Engineer: The surface in question is one face of a CBS domain-containing protein from Allobacillus, where a loop runs beside a helix and the ends of two strands. The binder is a small protein of 81 residues that covers this face.
The target sequence: MFISGNSISAGGQARKNRGTKISSKEVFNMPMLKEVMTDTVIAADATDSLTETAKEMKNNDIGDLPVLEGNKLKGVVTDRDIVIRGLAEGKNPENTEVREIMTSKVISASPDTDVHEGVQQMESHQVKRLFIVENDNLQGVVTTGDLARNPQTKDIVDEVQSAIKEEK
The starting binder, which is the first template: PKWYQLVLPNLRSAEEAGRKIAAFLARVGVYIDARRIGEAIRRGDPESSYEDDGDLVIIKYRRVAPDSLMVTIYVIPPDEQ

Predicted starting complex, target first:
């Protein structure tokens, strides 16, 4: 009995009373990215040809794709990359793998990141898609459009966009 | 023919994979019973085929990690069969 009382009073109660102004709505209603992400992700395999990759972009009406090796996110490729780094450099699109021309630096976030931080990251990096990654393993994707259309997150998107405009 | 490629991470079951693939297909206008897809995955079939509104739908499965699939889907209209 002597030891158990000390562990109960430690972190949670002290933090609750330290004067940090966190609204109860923000604490209880801020969704995490894993709660709103799409976890069926349209993707290219790193060994896909540029031709196969371009067909996937056409069929899904999208201009970029995550590039995977297994389930590991290795990069991102755009339709512009295929034109500029592939065709314009004389590469044969049927014999060139997408990993040869992809961008290896990918803007990503942890699944435990809240939506407010996720939207801030997307806006500051000027990306419409944020890949959700844990230990290099792709977990899902969020888009600004999906968040703006979702009643649970649209106010968060509006708030972040408004705050960025006011800081100019 | 149209084709799609998906990764499905962190799957807990073949049934979950079947539901997610069927949901994706529904968003692109293709309607296949999720249970039929899930059964093919549970059996370990390397591919399965279906018919939807005259189209031939071929789904190829590649396990890229113990709990993750990469799935390639072909939708082939009657005049290309």
């Amino acid at each position: 009995m002597f030891i158990s009382g000390n562990s109960i009073s430690a972190g949670g109660q002290a933090r609750k009373n330290r004067g940090t102004k966190i609204s109860s709505k923000e604490v209880f209603n801020m969704p995490m990215l894993k709660e709103v992400m799409t976890d069926t992700v349209i993707a290219a395999d790193a060994t896909d040809s540029l031709t196969e990759t371009a067909k996937e972009m056409k069929n899904n009406d999208i201009g970029d794709l995550p590039v995977l090796e297994g389930n590991k996110l290795k990069g991102v490729v755009t339709d512009r990359d295929i034109v500029i780094r592939g065709l314009a450099e004389g590469k044969n699109p049927e014999n060139t793998e997408v990993r040869e021309i992809m961008t290896s630096k990918v803007i990503s976030a942890s699944p435990d990141t809240d939506v407010h931080e996720g939207v801030q990251q997307m806006e500051s990096h000027q990306v419409k898609r944020l890949f959700i990654v844990e230990n290099d393993n792709l977990q899902g994707v969020v888009t600004t459009g999906d968040l703006a259309r979702n009643p649970q997150t649209k106010d968060i998107v509006d708030e972040v966009q408004s705050a960025i405009k006011e800081e100019k | 023919p149209k084709w799609y490629q998906l990764v499905l991470p962190n799957l807990r079951s073949a049934e979950e994979a079947g539901r997610k693939i069927a949901a994706f297909l529904a968003r692109v206008g293709v309607y296949i019973d999720a249970r039929r897809i899930g059964e093919a995955i549970r059996r370990g079939d390397p591919e399965s085929s279906y018919e939807d509104d005259g189209d031939l739908v071929i789904i190829k499965y590649r396990r890229v990690a113990p709990d993750s699939l990469m799935v390639t889907i072909y939708v082939i209209p009657p005049d290309e069969q």
What does that face offer, and how does the template sit on it?

Analyst: The target's loop, from Asp39 to Asp48, mixes acidic residues (Asp39, Asp45, Asp48) with nonpolar ones (Val41, Ile42, Ala43). Its helix adds Glu52, Glu56, Asn59 and Asn60, and Leu68, Gly70, Asn71, Leu138 and Gln139 complete the patch. The binder lays its first strand, residues 2 to 8, along the loop, with backbone hydrogen bonds from Gln5 to the target's Ala43 and from Val7 to its Val41. Lys20 and Phe24 reach over from the binder's first helix, while Arg62, Val64 and Met70 come from later strands. Everything here, structures and outcomes alike, is computed by a structure prediction model, and no experiment has checked it.

Engineer: The first step makes two mutations, Gln5Ile/Phe24Met. Residue 5 is in the middle of the first strand and residue 24 is on the helix. What happens?

Analyst: The modelled interaction gets much weaker, so the template stays as it is. Gln5 starts with a side-chain hydrogen bond to Asp48 and another to the backbone of Ala43, besides its own backbone bonds to Ala43 and Glu56. Phe24 lies against Ile42. With both mutations in, the model no longer places either residue reliably on the target. A likely factor is that isoleucine's side chain cannot hydrogen-bond to Asp48, but the two changes come together and neither can be blamed alone.

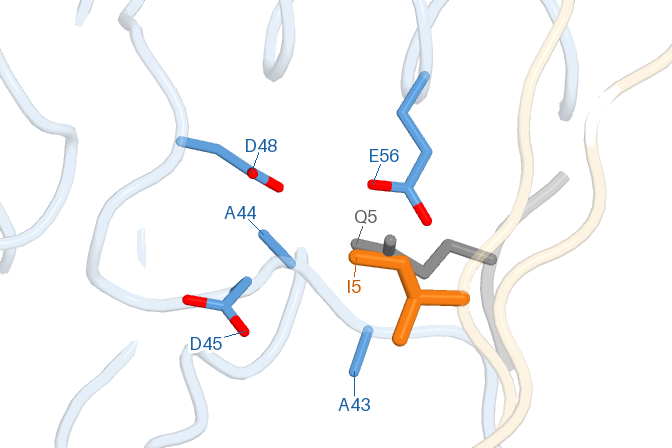
Close-up of Gln5Ile, with the old side chain in gray, the new one in orange and the target's Ala43, Ala44, Asp45, Asp48 and Glu56 in blue. Throughout, dashed lines are the polar contacts of just the one model drawn; a bond that most other predictions lack is treated as absent in the text.

Engineer: Next, Phe24Val alone on the same template. Does a smaller nonpolar side chain serve on the helix?

Analyst: The predicted effect is negative, and the template is kept. Phe24 rests on the target's Ile42, whereas Val24 makes only a marginal contact with Thr40. Elsewhere, Lys2 lets go of Asn59 and Met70 of Asp45. Valine is probably too small to cover Ile42 as the aromatic ring does.

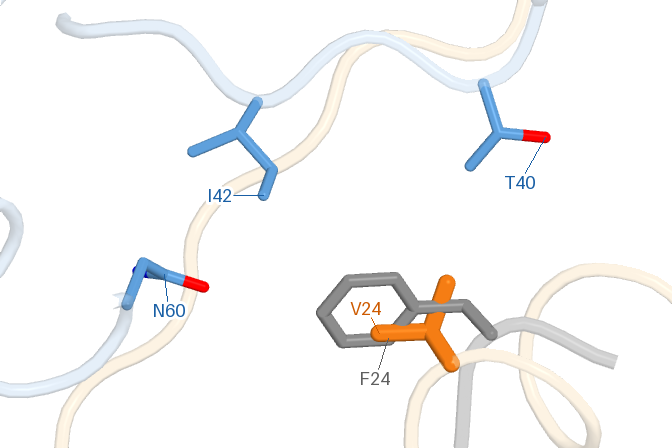
Close-up of Phe24Val with the target's Thr40, Ile42 and Asn60.

Engineer: The following step is Trp3Arg/Gln5Arg, which puts two positive charges on the first strand. How does the target respond?

Analyst: The modelled interaction gets stronger, and this double mutant becomes the template. Trp3 lies against Glu52, Lys55 and Glu56; Arg3 instead forms salt bridges with Asp48 and Glu56, and its backbone keeps the hydrogen bond to Asn59. Arg5 also forms a salt bridge with Asp48 and keeps the backbone bonds to Ala43 and Glu56, though the side-chain hydrogen bonds of Gln5 are gone. Val7 loses its side-chain contact with Val41. Positive charge facing an acidic patch is the plausible reason, though the step doesn't show how much each arginine contributes.

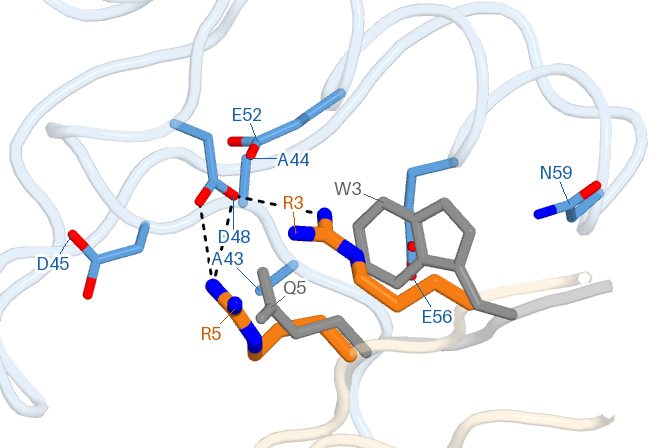
Close-up of Trp3Arg/Gln5Arg with the target's Ala43, Ala44, Asp45, Asp48, Glu52, Glu56 and Asn59.

Engineer: On that new template, Leu6Val/Tyr31Arg. Residue 6 is in the first strand and residue 31 in a loop. What do they do?

Analyst: The predicted effect is positive, so both mutations are carried forward. Leu6 touches the target's Thr40 and Ile42, and Val6 touches those two plus Val41. Residue 31 has no lasting contact with the target as tyrosine or as arginine, and Arg5 no longer rests on Ala43. The extra nonpolar contact at Val6 may help, but the contacts don't reveal what Tyr31Arg adds.

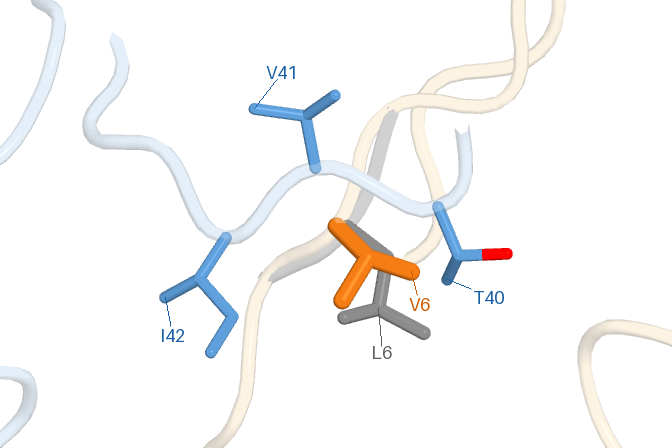
Close-up of Leu6Val with the target's Thr40, Val41 and Ile42.

Engineer: Now Lys20Arg/Met70Arg, one on the helix and one on the fourth strand. Do more arginines suit this surface?

Analyst: Here the modelled interaction becomes far weaker, and the template is unchanged. Oddly, the contacts look rich. Arg20 keeps the salt bridge of Lys20 with Asp39 and adds a hydrogen bond to that residue's backbone. Arg70 gives up Met70's contact with Leu68 for a salt bridge with Asp45 and a hydrogen bond to the backbone of Ala43. Arg5 gains Asp45, while Arg3 loses Asp48. Losing a nonpolar partner for Leu68 may matter, but the contacts don't account for so large a drop.

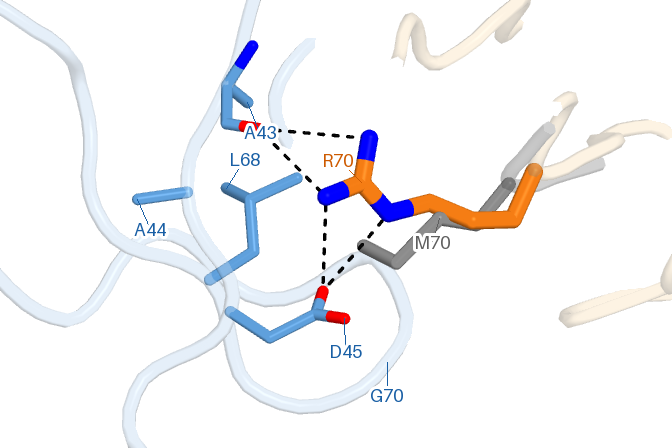
Close-up of Met70Arg with the target's Ala43, Ala44, Asp45, Leu68 and Gly70.

Engineer: Val6Phe/Ala65Gly comes next, a large ring on the first strand and a lost methyl group on the third. What is the result?

Analyst: A large negative effect is predicted, and the template stays. Phe6 keeps Thr40 and Ile42 but loses Val41. Ala65 has only a faint contact with Asn71, and Gly65 has none. Ser68 picks up a hydrogen bond to Asn71, yet Pro9 loses Leu138 and Met70 loses Leu68. The ring may be too bulky for position 6, although this pair cannot separate it from the glycine.

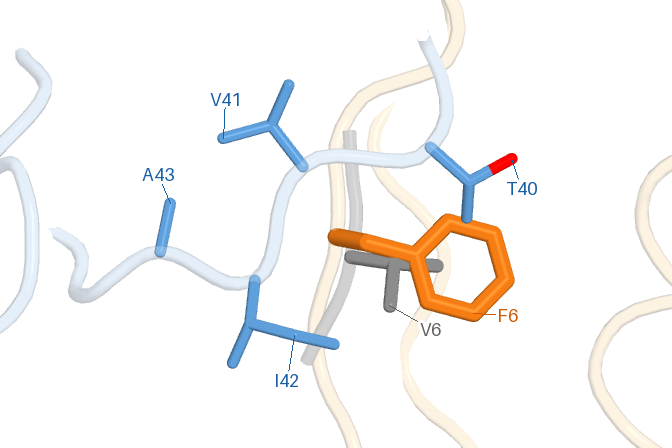
Close-up of Val6Phe with the target's Thr40, Val41, Ile42 and Ala43.

Engineer: Position 6 again, this time as Lys2Thr/Val6Tyr. Is tyrosine any different there?

Analyst: The pair weakens the modelled interaction severely, and the template holds. Lys2 lies against Asn59 and Val6 against Thr40, Val41 and Ile42; as Thr2 and Tyr6, neither is placed with any certainty. Size at position 6 is again a reasonable suspect, with the change at Lys2 as a possible partner in the loss.

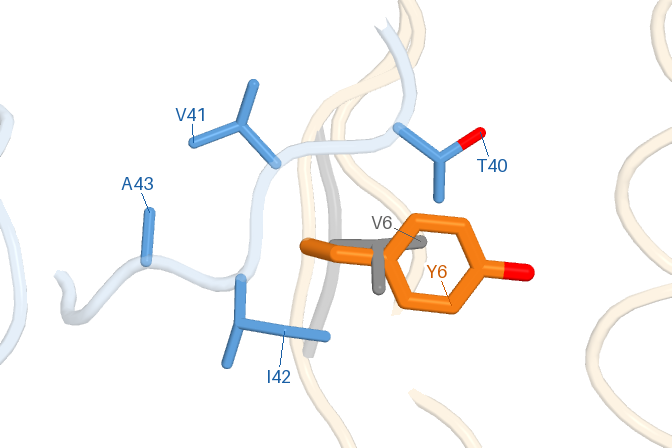
Close-up of Val6Tyr with the target's Thr40, Val41, Ile42 and Ala43.

Engineer: Back to the helix with Lys20Thr/Phe24Trp. Can it take a larger ring at 24 and no charge at 20?

Analyst: Not in the predictions: the effect is strongly negative, and the template remains. Lys20 has its salt bridge with Asp39, and Phe24 touches Thr40 and Ile42. After the change, the model is unsure where both side chains go. Threonine carries no charge to pair with Asp39, which may be part of the loss, but tryptophan's share is unknown.

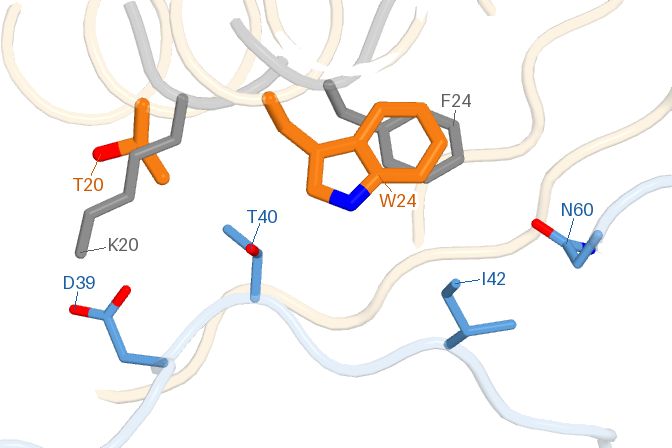
Close-up of Lys20Thr/Phe24Trp with the target's Asp39, Thr40, Ile42 and Asn60.

Engineer: Val7Phe is a single mutation near the end of the first strand. How does it fare?

Analyst: It makes the modelled interaction stronger and becomes the new template. Val7 pairs through its backbone with Val41 and touches Val41 and Leu68 with its side chain. Phe7 keeps the backbone pairing and reaches Leu68, Asn71 and Leu138. Around it, Pro9 swaps Leu138 for Asp39, Ala65 settles on Asn71, and Val6 loses Ile42. The larger nonpolar side chain probably covers more of the surface around the two leucines, and here the mutation stands alone, so the gain is its own.

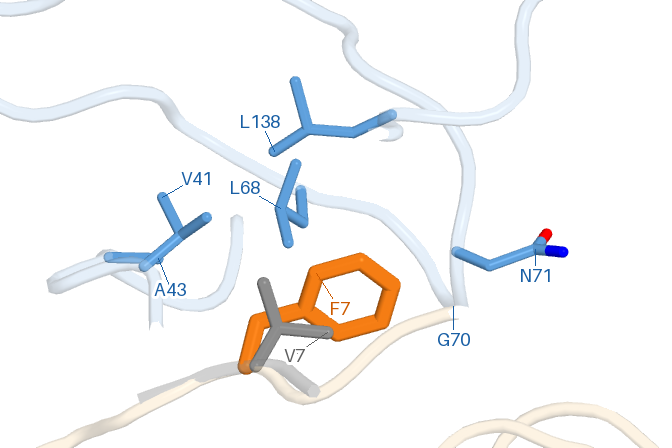
Close-up of Val7Phe with the target's Val41, Ala43, Leu68, Gly70, Asn71 and Leu138.

Engineer: With Phe7 in place, the next step is Arg3Lys/Phe24Leu. Does lysine do arginine's job?

Analyst: The pair has a negative predicted effect, so the template keeps Arg3 and Phe24. Arg3 now holds salt bridges with Asp48, Glu52 and Glu56; Lys3 holds only the one with Asp48, plus the backbone bond to Asn59. Leu24 has no stable contact, where Phe24 has Ile42, and Ala65 also loses Asn71. Fewer charge pairs and a missing aromatic ring could each contribute.

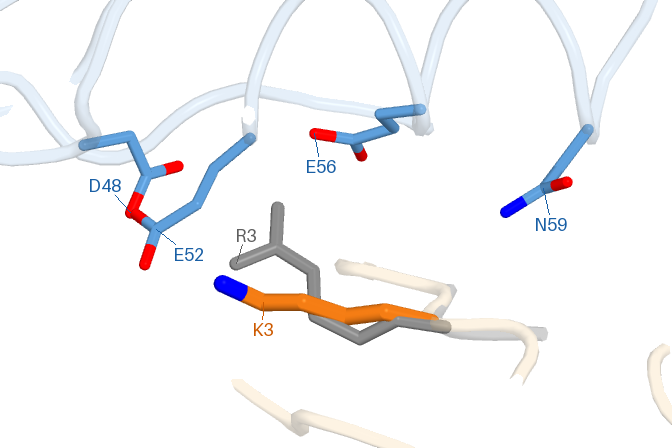
Close-up of Arg3Lys with the target's Asp48, Glu52, Glu56 and Asn59.

Engineer: Then Tyr4His/Lys20Glu, which reverses the charge on the helix. What follows?

Analyst: The modelled interaction gets weaker, and the template is retained. Tyr4 lies against Asn59 and Asn60; His4 keeps Asn59 and forms a hydrogen bond to Asn60. Glu20 loses the salt bridge with Asp39 and bonds to Thr40 instead, while Leu8 loses Thr40. A negative side chain near Asp39 should be repelled, which makes Lys20Glu the likelier problem, but this step alone cannot prove it.

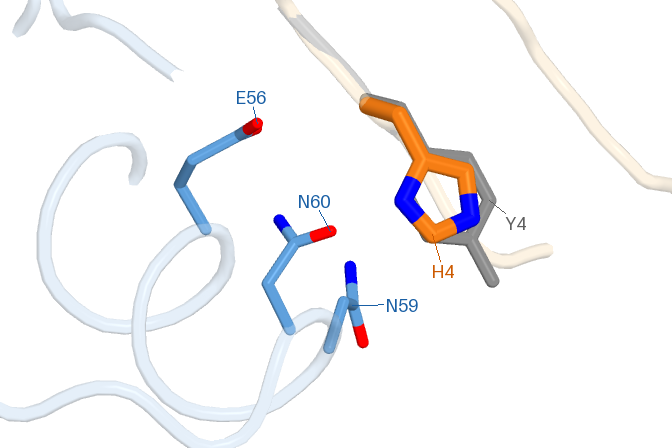
Close-up of Tyr4His with the target's Glu56, Asn59 and Asn60.

Engineer: Val6Leu/Met70Phe exchanges one nonpolar side chain for another at two positions. Any difference?

Analyst: Practically none, and the template is left alone. Val6 touches Thr40; Leu6 touches Thr40 and Ile42. Met70 rests on Leu68, while Phe70 spreads over Ala43, Ala44, Asp45 and Leu68. Arg5 gains Glu56 and Ala65 loses Asn71. Both positions stay nonpolar, which may be why the prediction hardly moves, though the added contacts bring no visible benefit.

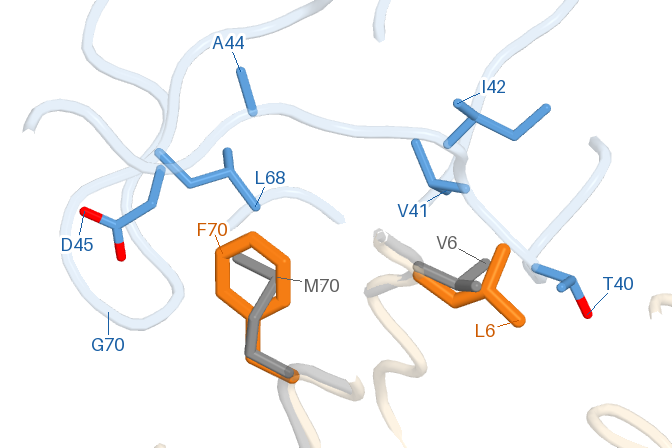
Close-up of Val6Leu/Met70Phe with the target's Thr40, Val41, Ile42, Ala44, Asp45, Leu68 and Gly70.

Engineer: Tyr4His returns, now by itself. What does it do without Lys20Glu?

Analyst: The predicted effect is neutral, so the template keeps Tyr4. The contacts match those seen before: His4 stays against Asn59 and hydrogen-bonds to Asn60. Either aromatic side chain seems able to serve these two asparagines. The comparison also places the earlier loss on Lys20Glu, at least when His4 is present.

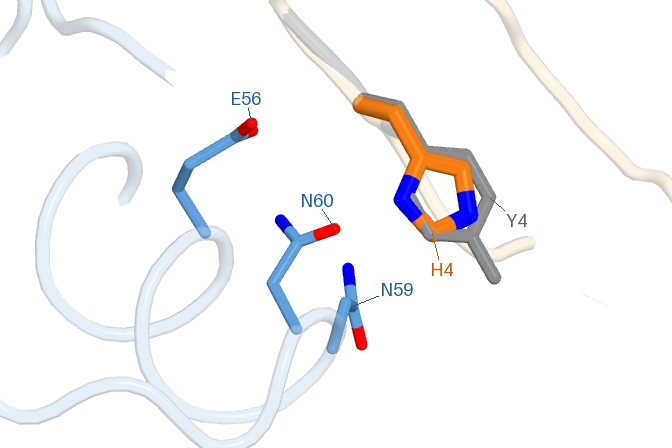
Close-up of Tyr4His as a single mutation, with the target's Glu56, Asn59 and Asn60.

Engineer: Next is Phe7Ile/Val64Gln, on the first and third strands. Can isoleucine stand in for phenylalanine?

Analyst: The modelled interaction gets much weaker with this pair, and the template stays put. Ile7 keeps the backbone pairing with Val41 and the contact with Leu68 but loses Asn71 and Leu138. Gln64 touches Gly70 and Asn71, just as Val64 does. Pro9 loses Asp39 and Ala65 loses Asn71. The smaller side chain at 7 is a plausible cause, yet a polar residue at 64 might also cost something.

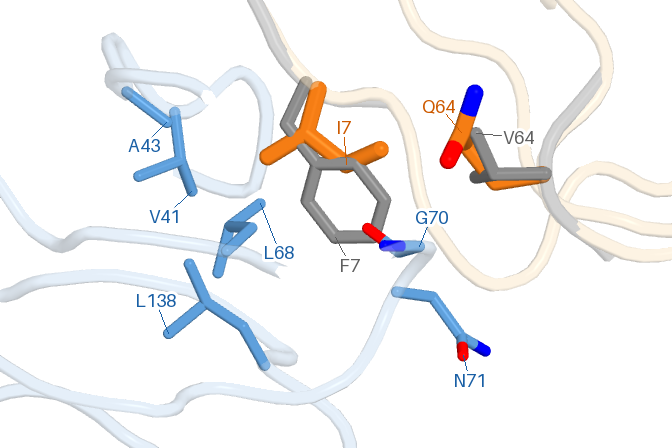
Close-up of Phe7Ile/Val64Gln with the target's Val41, Ala43, Leu68, Gly70, Asn71 and Leu138.

Engineer: Arg3Tyr/Leu8Arg removes one positive charge from the first strand and adds another further along. Does the position of the charge matter?

Analyst: This step is strongly negative in the predictions, and the template is unaltered. Tyr3 keeps the backbone bond to Asn59 and touches Glu56, but all three salt bridges of Arg3 are gone. Arg8 gains a salt bridge with Asp39 and hydrogen bonds to its backbone and to Thr40, where Leu8 merely touches Thr40. Tyrosine cannot replace arginine's charge, and the new contacts at 8 evidently don't make up for whatever is lost.

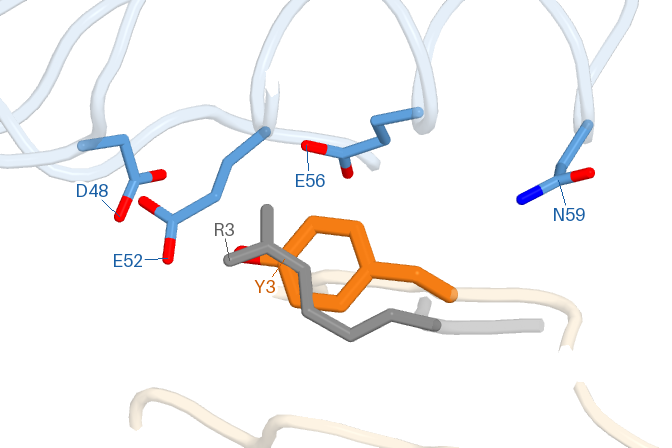
Close-up of Arg3Tyr with the target's Asp48, Glu52, Glu56 and Asn59.

Engineer: And Arg62His, on the third strand?

Analyst: It leaves the prediction about where it was, so Arg62 stays in the template. Arg62 forms a salt bridge with Asp45, while His62 has no lasting contact, and Ala65 loses Asn71. That salt bridge seems to add little to the computed result.

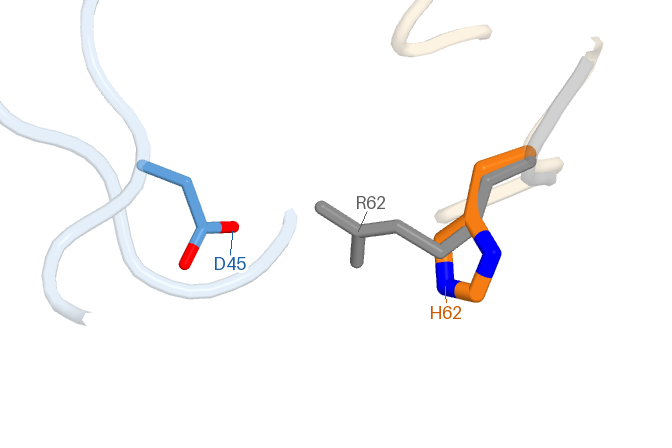
Close-up of Arg62His with the target's Asp45.

Engineer: Which design stands as the overall best?

Analyst: It is the template that Val7Phe completes, carrying Trp3Arg, Gln5Arg, Leu6Val, Tyr31Arg and Val7Phe. Its modelled interaction is much stronger than that of the starting binder, and the interface is predicted with confidence.
The final sequence: PKRYRVFLPNLRSAEEAGRKIAAFLARVGVRIDARRIGEAIRRGDPESSYEDDGDLVIIKYRRVAPDSLMVTIYVIPPDEQ

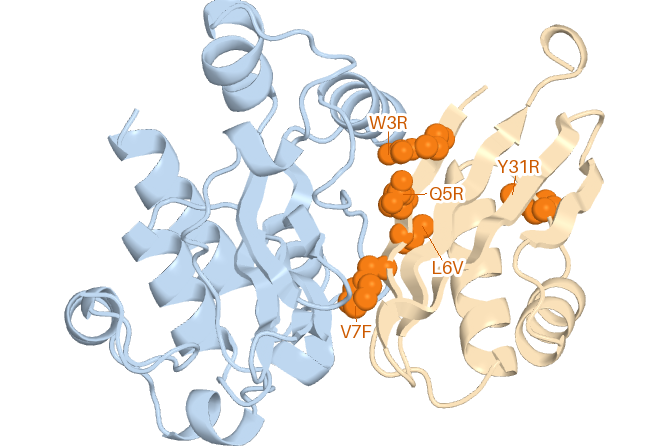
The whole final complex, with the target in pale blue, the binder in pale orange and the side chains that differ from the start as orange spheres.

Engineer: What does this target want from a binder, then?

Analyst: The predictions favor a first strand that pairs with the loop at Val41 and Ala43 and carries most of the contacts. At positions 3 and 5 they favor arginine, facing Asp48, Glu52 and Glu56; lysine or tyrosine at 3 and isoleucine at 5 appear only in weaker pairs. Position 7 calls for a large nonpolar side chain, and phenylalanine beats valine there in a clean comparison. Position 6 suits valine, with leucine apparently tolerated, while phenylalanine and tyrosine are best avoided, though both were tried only alongside other mutations.

On the helix, phenylalanine at 24 is favored over Ile42: valine alone is worse, and methionine, leucine and tryptophan all sit in losing pairs. Lysine at 20 suits Asp39, and a negative charge there is the clearest thing to avoid. Position 4 accepts tyrosine or histidine, and position 62 arginine or histidine. Position 70 seems to prefer a nonpolar residue against Leu68. Finally, positive charge is no cure-all: the pairs that put arginine at 70 or at 8 both do far worse despite new salt bridges, so adding contacts is not the same as improving the predicted binding.